User: The target is an HTH araC/xylS-type domain-containing protein from Niastella.

Target sequence: MKRSTTLSVQDINRVQEAAQILARHLSQDITIKELAGLVLLSEKKLKLGFKHEFEMGVHAYLRYIRLEKVKELLVQNKPLKAIAKESGFKSESGLSKTFKKVVGVTPGEWKTRYEQLDRVI

Starting antibody Fv, each chain numbered sequentially: VH: EVQLVESGGGLVQPGGSLRLSCAASGFRIKFHYIHWVRQAPGKGLEWVASISGLFDFSSYADSVKGRFTISADTSKNTAYLQMNSLRAEDTAVYYCARLDSGSDSLDFYFDYWGQGTLVTVSS VL: DIQMTQSPSSLSASVGDRVTITCRASQSIGNDLAWYQQKPGKAPKLLIYSASSLESGVPSRFSGSRSGTDFTLTISSLQPEDFATYYCQQHYNGPPGRTFGQGTKVEIK

Folding the sequences together gives this model.
Amino acid sequence: MKRSTTLSVQDINRVQEAAQILARHLSQDITIKELAGLVLLSEKKLKLGFKHEFEMGVHAYLRYIRLEKVKELLVQNKPLKAIAKESGFKSESGLSKTFKKVVGVTPGEWKTRYEQLDRVI
Amino acid sequence: EVQLVESGGGLVQPGGSLRLSCAASGFRIKFHYIHWVRQAPGKGLEWVASISGLFDFSSYADSVKGRFTISADTSKNTAYLQMNSLRAEDTAVYYCARLDSGSDSLDFYFDYWGQGTLVTVSS
Amino acid sequence: DIQMTQSPSSLSASVGDRVTITCRASQSIGNDLAWYQQKPGKAPKLLIYSASSLESGVPSRFSGSRSGTDFTLTISSLQPEDFATYYCQQHYNGPPGRTFGQGTKVEIK
């Protein structure tokens, strides 16, 4: 019989808890092993659960929520240096390169476009 | 398993409008980029537009900016390309393609393509 | 922004030949280059990503390599089903972040 991994309702709830832990601790370098331990899942189930719930790897999910935090802080007019620190990026340069590669424009370009669209008072 | 199906192509006069659809199955479009790439008869591939619900962002090639609008309906798992003010040079097969932005490795290539839908803008 | 210059624009070859196609980036893109195969009337099909990684189900006669900003697709022994047009695509960035080469048509001699 072919062995497979299935996710219970409890496993799915623990995956959601893992996502919340990442969101509350954006600047921390939590490993997959540590995160799985915190929510009482195996690493395999944690990885499968993230793919199932978010269609992302765990690292891709963390990158996503960090970039969302960057967007939030850009709207608050924080300097890019502070944004990198608060969102968990090691440097302004690393933030800008990742943001452009994933989002498709620089943080400054994104902010300018956001302000133009969002200013429909 | 993963499938993209374009529809809505056809013959249209210059200045006309057309709306293309890209129906996705086997994945949820809200977690990925969907791109439109076109190919004029006998010519190479040209990127047209992209959308991601995940990052709430869309972008356009300069040649179509202001005339084309990309959108998505996550409840129907379908992306759209609204094409207005069509020109003869917009004549092409239009493909939709998935970019898997959920990869840990930041490898942003087009892993799945639809079959294409032909748009002909006759003079 | 990043321009991809692909050469040759076409070539003629016989079954069994070793075929080499080159793509040059206008600036450093690391290994962020993909190769696609397109047959007439069909959508492009991914062959290689990240310069040298073979996509699942692609025959091992296809390989990719990089030297600086020069990228090479090699078909070690050309087969009848390999007569097609090949495109490179950078996936590093560019306006708007993904740019194709102009294509190379591989034709029967």

Expert: Every structure and binding outcome here comes from computation, not measurement.

User: What's the verdict on heavy Phe31Leu and Phe57Leu with light Asp32Val?

Expert: Unfavourable, with far weaker predicted binding. The variant has no reliable placement, so only the old contacts offer clues. Heavy Phe31 lies against target Phe54, Glu55 and Met56, and heavy Phe57 against target Val103, Val105, Trp110 and Arg113. Leucine offers less surface, while valine cannot keep light Asp32's salt bridge to target Lys101.

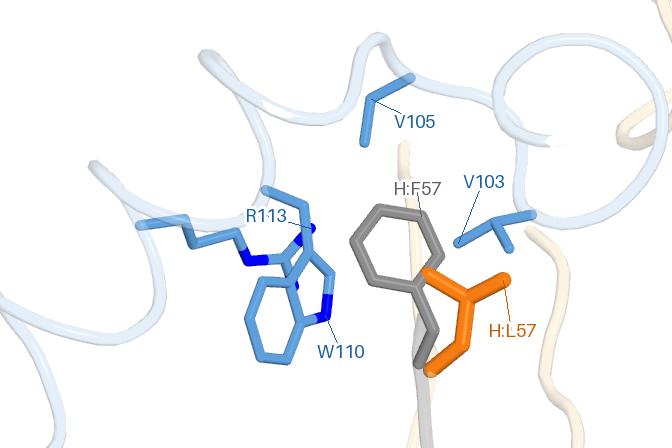
Heavy Phe57Leu overlaid on the earlier pose near target Val103, Val105, Trp110 and Arg113, with the old side chain gray, the new orange and the target blue. In every panel, a dashed line is a polar contact in that particular model; the description keeps to bonds found in a majority of the models.

User: Does swapping in heavy Arg28Glu, Leu54Val and Ser103Met lose affinity?

Expert: Yes, predicted affinity drops sharply, and the pose is uncertain. Heavy Arg28 forms a salt bridge with target Glu55, which glutamate would probably repel. Valine may also shorten heavy Leu54's reach to target Met56 and Tyr64. Heavy Ser103 bonds to target Arg63 through its backbone, so methionine's effect is unclear.

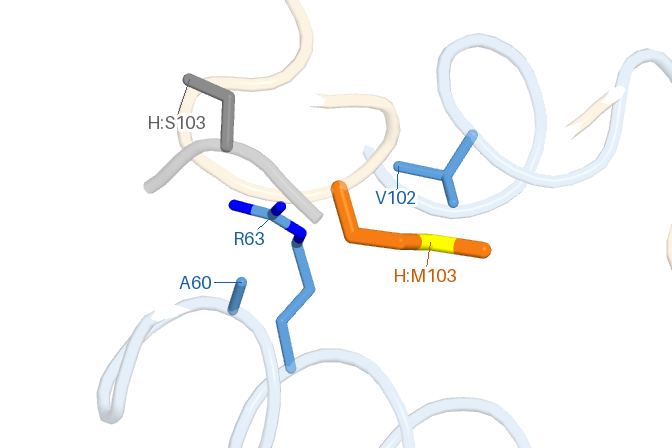
Heavy Ser103Met overlaid on the earlier pose near target Ala60, Arg63 and Val102.

User: Do heavy Tyr33Phe and Gly102Ser bind more tightly than the baseline?

Expert: No, less tightly in the model, with no dependable pose. Phenylalanine lacks the hydroxyl that heavy Tyr33 offers the backbone of target Val102 and Val103. Serine might also disturb heavy Gly102's backbone hydrogen bond to target Gly57.

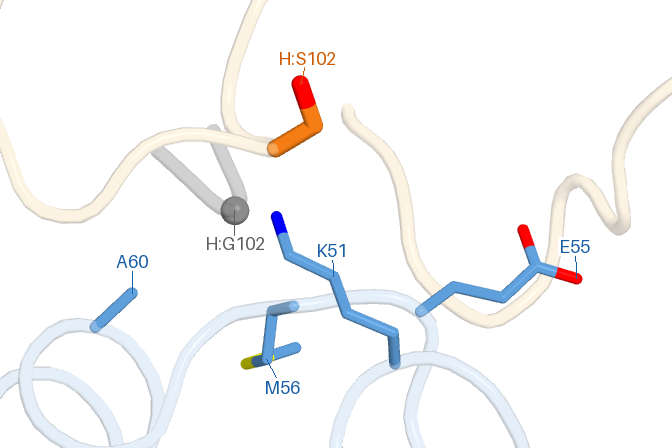
Heavy Gly102Ser near target Lys51, Glu55, Met56 and Ala60.

User: With heavy Phe57Trp and Leu106Trp, does the binder become less sticky?

Expert: Yes, it is predicted to be much less sticky, and its placement is unresolved. Heavy Phe57 already covers the patch around target Trp110, and heavy Leu106 rests against target Arg63 and Lys101. Tryptophan may crowd either site.

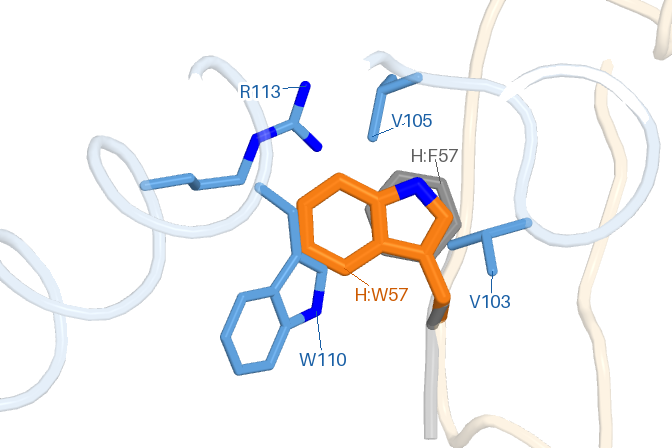
Heavy Phe57Trp near target Val103, Val105, Trp110 and Arg113.

User: What's the verdict on heavy Lys30Arg, Ser58Thr and Gly102Pro?

Expert: Favourable: predicted binding improves, and this becomes the baseline. The contacts don't explain why. Heavy position 30 makes no lasting contact either way, Thr58 only grazes target Arg113 where serine hydrogen-bonded, and Pro102 gives up the bond to target Gly57. Heavy Tyr33 and Ser103 also lose bonds to target Val103 and Arg63, respectively. Proline may stiffen CDR-H3 usefully, but its effect is not isolated.

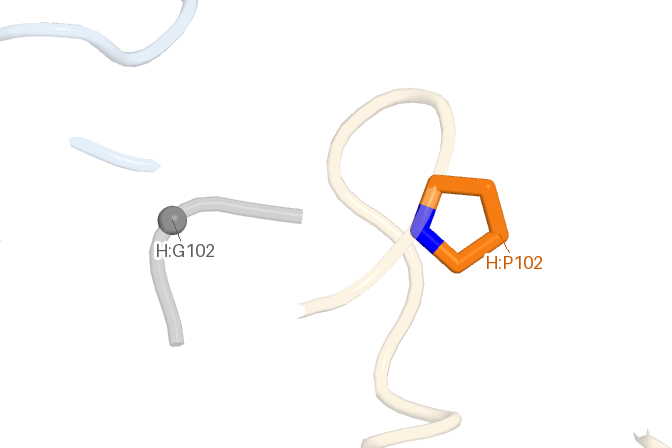
Heavy Gly102Pro, with the old binder overlaid on the new pose and no target residue close enough to draw.

User: Do heavy Tyr33Phe and Asp104Leu with light Gly94Arg lose affinity?

Expert: Yes, the expected loss is large, with no trustworthy pose. Heavy Tyr33's hydroxyl bond to target Val102 is removed, and greasy leucine replaces heavy Asp104 beside target Ala60 and Arg63. Light Gly94 skims target Lys100 and Lys101, which could repel arginine.

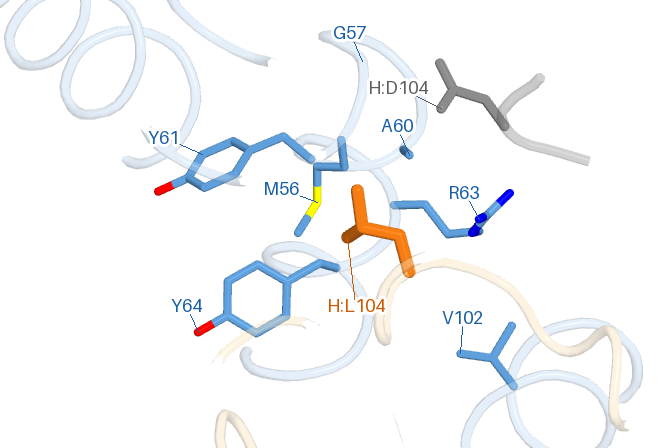
Heavy Asp104Leu overlaid on the earlier pose near target Gly57, Ala60 and Arg63.

User: Do heavy Gly53Leu and Phe110Tyr bind more tightly than the baseline?

Expert: Yes, more tightly by prediction, so both carry forward. Neither position steadily touches the target before or after. However, heavy Tyr33 regains its bond to target Val103, and heavy Asp107 gains a salt bridge to target Lys101. The swaps may act indirectly by shaping the loops.

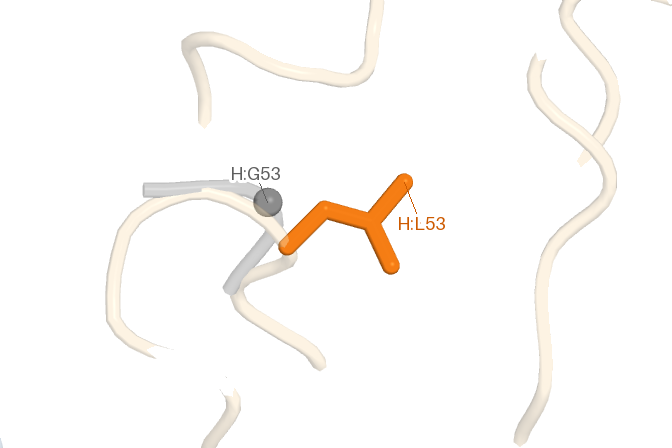
Heavy Gly53Leu, with no target residue close enough to draw.

User: With heavy His32Arg and Asp107Asn plus light Gly94Ala, is the binder less sticky?

Expert: Yes, far less sticky in the model. Heavy Arg32 turns a hydrogen bond with target Glu55 into a salt bridge, but neutral heavy Asn107 loses the bridge to target Lys101. Heavy Asp104 also leaves target Gly57 and Ala60, although heavy Ser103 regains target Arg63. Light Ala94, like glycine, only brushes the target. The losses apparently outweigh the gains.

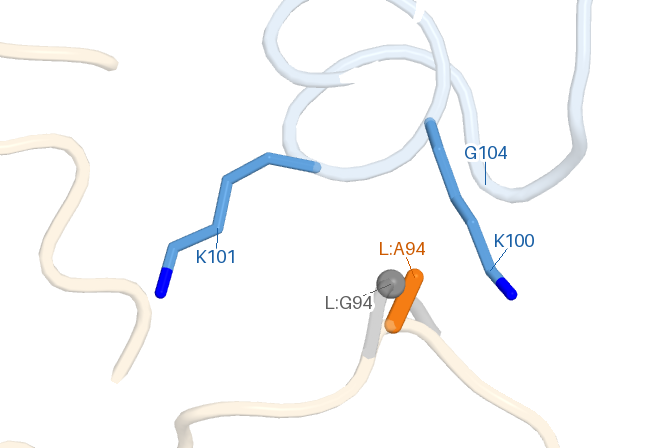
Light Gly94Ala near target Lys100, Lys101 and Gly104.

User: What's the verdict on heavy Phe57Lys, Asp104Leu and Leu106Asp?

Expert: Strongly unfavourable for predicted binding, and the pose is unclear. Lysine puts positive charge where heavy Phe57 meets target Trp110 and Arg113. Leucine cannot copy heavy Asp104's side-chain bond to the target Gly57 backbone. Aspartate might suit target Arg63 and Lys101 in charge, but it sacrifices heavy Leu106's nonpolar contact with them.

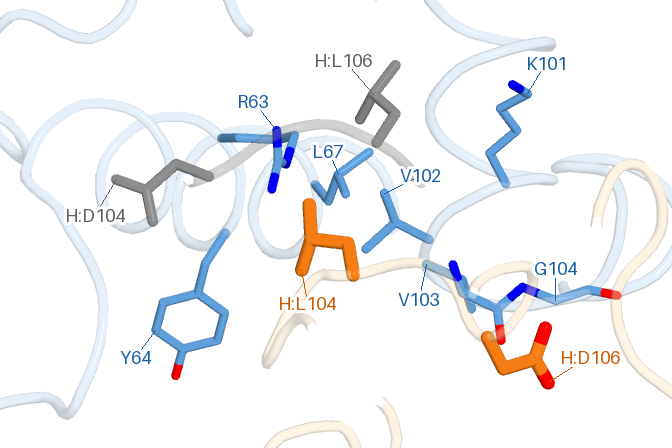
Heavy Asp104Leu and Leu106Asp overlaid on the earlier pose near target Arg63, Tyr64, Lys101 and Val102.

User: Do heavy Arg28His and His32Asn lose affinity?

Expert: Yes, computed affinity falls steeply. Both new residues still hydrogen-bond to target Glu55, but heavy Arg28's salt bridge and its bond to the target His52 backbone vanish. So do the links from heavy Tyr33 to target Val103 and heavy Asp107 to target Lys101. Hydrogen bonds alone may not replace arginine's charge and reach.

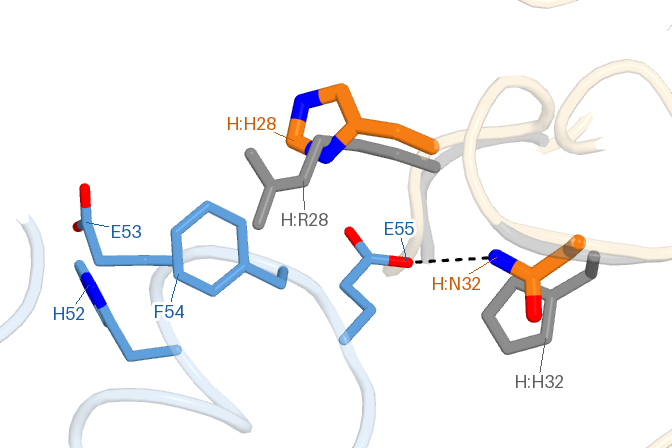
Heavy Arg28His and His32Asn near target His52, Glu53, Phe54 and Glu55.

User: Do heavy Leu54Met, Phe55Ile and Asp104Asn bind more tightly than the baseline?

Expert: No, the model has them binding far less tightly, without a settled pose. Heavy Phe55 nestles among target Tyr64, Leu67, Val102 and Val103, a hydrophobic patch that isoleucine may underfill. Methionine alters the neighbouring contact with target Met56 and Tyr64, and asparagine removes a charge near target Arg63.

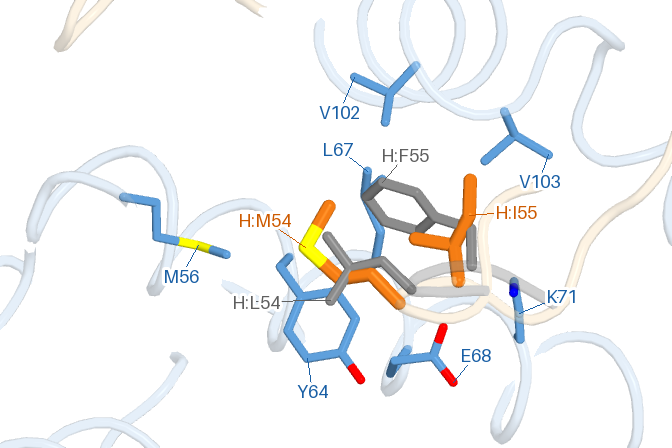
Heavy Phe55Ile and Leu54Met near target Met56, Tyr64, Leu67, Val102 and Val103.

User: With heavy Asp104Ser and light Gly94Gln, is the binder less sticky?

Expert: Yes, predicted stickiness falls greatly, and no reliable pose emerges. Serine may be too short to reproduce heavy Asp104's bond to target Gly57. Glutamine adds bulk where light Gly94 passes target Lys100, Lys101 and Gly104.

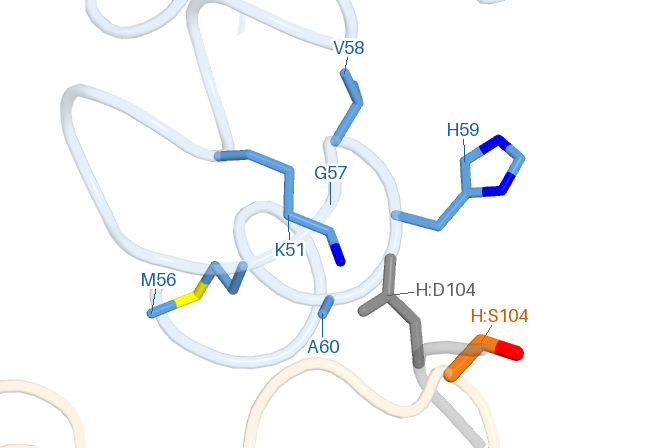
Heavy Asp104Ser near target Gly57, His59 and Ala60.

User: What's the verdict on heavy Phe27Leu and Leu54Asn?

Expert: Unfavourable, with much weaker modelled binding. Heavy position 27 just grazes target Glu55 either way. Heavy Asn54 keeps target Tyr64 but loses Met56, suggesting that a polar amide suits this greasy spot poorly. The bridge from heavy Asp107 to target Lys101 also disappears.

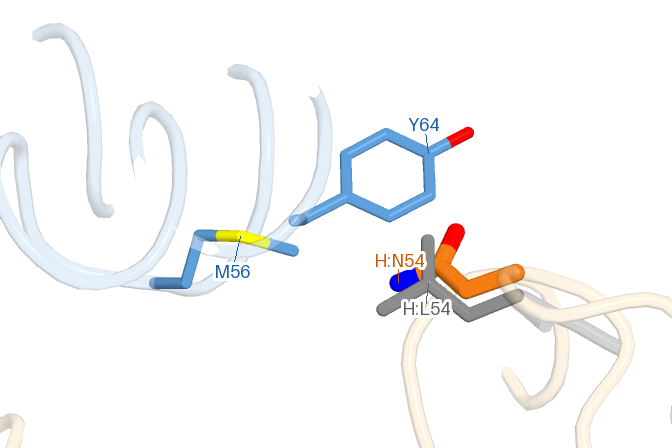
Heavy Leu54Asn near target Met56 and Tyr64.

User: Do heavy Phe55Ile and light Asp32Ala lose affinity?

Expert: Yes, a great deal is predicted to be lost, and the placement is doubtful. The swaps remove the ring beside target Tyr64 and Leu67 and a salt bridge to target Lys101. Either could be responsible.

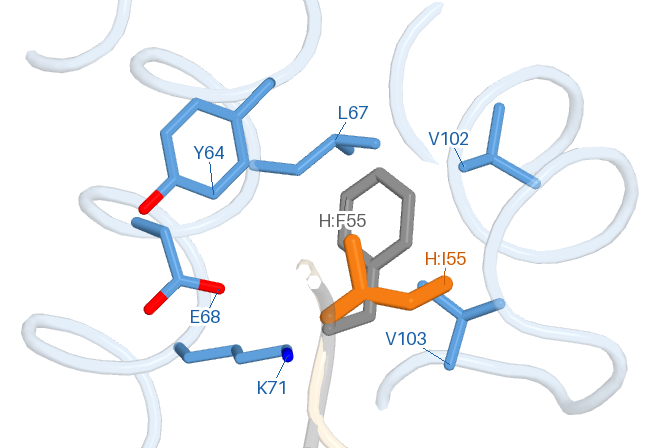
Heavy Phe55Ile near target Tyr64, Leu67, Val102 and Val103.

User: Do heavy Phe57Lys and Phe108Tyr with light Tyr92Thr bind more tightly than the baseline?

Expert: No, far less tightly by prediction, with the pose undetermined. Lysine again risks repelling target Arg113. Tyrosine adds a hydroxyl where heavy Phe108 meets nonpolar target Val102, while light Tyr92 has only a glancing contact with target Lys101 to lose.

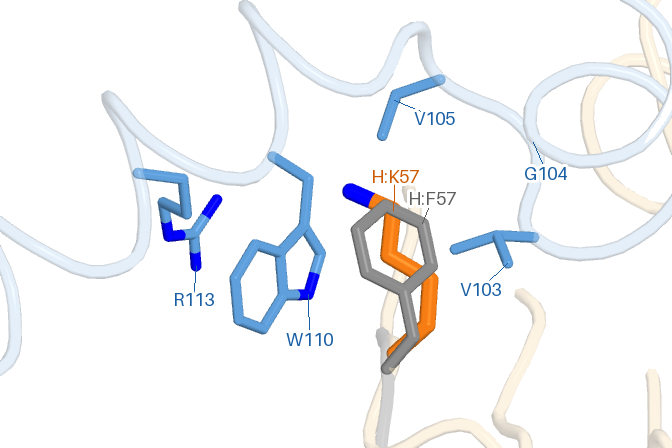
Heavy Phe57Lys near target Val105, Trp110 and Arg113.

User: With heavy Asp104Thr and Phe108Tyr plus light Pro95Tyr, is the binder less sticky?

Expert: Yes, it is expected to be much less sticky, and the model cannot place it with confidence. Branched, neutral threonine may fit poorly against target Gly57 and Ala60. The tyrosines could crowd target Val102 on the heavy side, or target Val103 and Gly104, which light Pro95 only skims.

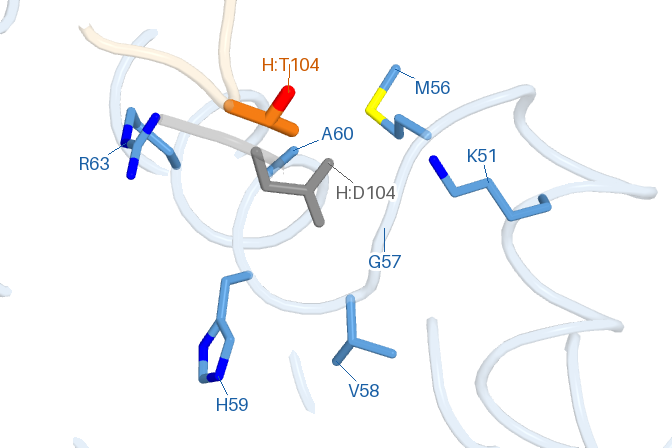
Heavy Asp104Thr near target Gly57, Ala60 and Arg63.

User: What's the verdict on heavy Phe31Leu, Phe57Tyr and Ser105Leu?

Expert: Unfavourable: predicted binding is far weaker. Heavy Leu31 keeps target Phe54 and Glu55, but heavy Tyr57 trades target Trp110 for Val103 and Gly104. Heavy Leu105 loses serine's backbone bond to target Arg63. Heavy Asp104 shifts its bonding from target Gly57 and Arg63 to His59 and Ala60, and heavy Leu54 loses target Met56. The rearranged fit may be poorer.

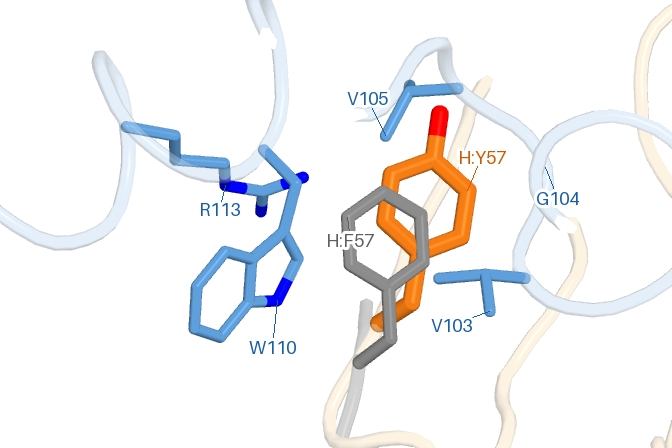
Heavy Phe57Tyr near target Val103, Gly104, Val105, Trp110 and Arg113.

User: Which design comes out best?

Expert: The baseline from step seven, carrying heavy Lys30Arg, Gly53Leu, Ser58Thr, Gly102Pro and Phe110Tyr. It is predicted to bind far better than the start, with moderate confidence in the interface. In this model, heavy Thr58 does hydrogen-bond to target Arg113.

Final sequence: VH: EVQLVESGGGLVQPGGSLRLSCAASGFRIRFHYIHWVRQAPGKGLEWVASISLLFDFTSYADSVKGRFTISADTSKNTAYLQMNSLRAEDTAVYYCARLDSPSDSLDFYYDYWGQGTLVTVSS VL: DIQMTQSPSSLSASVGDRVTITCRASQSIGNDLAWYQQKPGKAPKLLIYSASSLESGVPSRFSGSRSGTDFTLTISSLQPEDFATYYCQQHYNGPPGRTFGQGTKVEIK

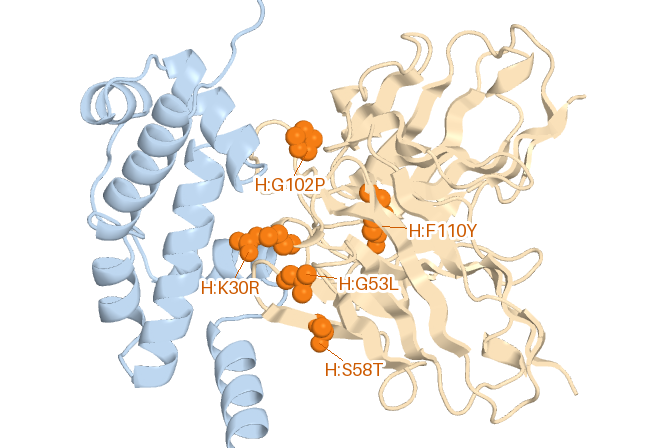
The final complex, with the target pale blue, the binder pale orange and side chains differing from the start as orange spheres.

User: What does this target want from a binder?

Expert: Every step combines swaps, so individual preferences are inferences. The predictions favour hydrophobic side chains at heavy Leu54 and Phe55 against target Met56, Tyr64 and Leu67, at heavy Phe57 against target Val105 and Trp110, and at heavy Phe31, Leu106 and Phe108.

They also favour complementary charges: heavy Arg28 for target Glu55, supported by heavy His32, and aspartates at heavy 107 and light 32 for target Lys101. Heavy Tyr33's hydroxyl and heavy Asp104's carboxylate suit the target backbone at Val102–Val103 and Gly57, respectively.

The predictions argue against removing those charges, resizing the aromatic rings or making the hydrophobic contacts polar. They favour keeping these anchors and varying nearby loop positions that make little direct contact.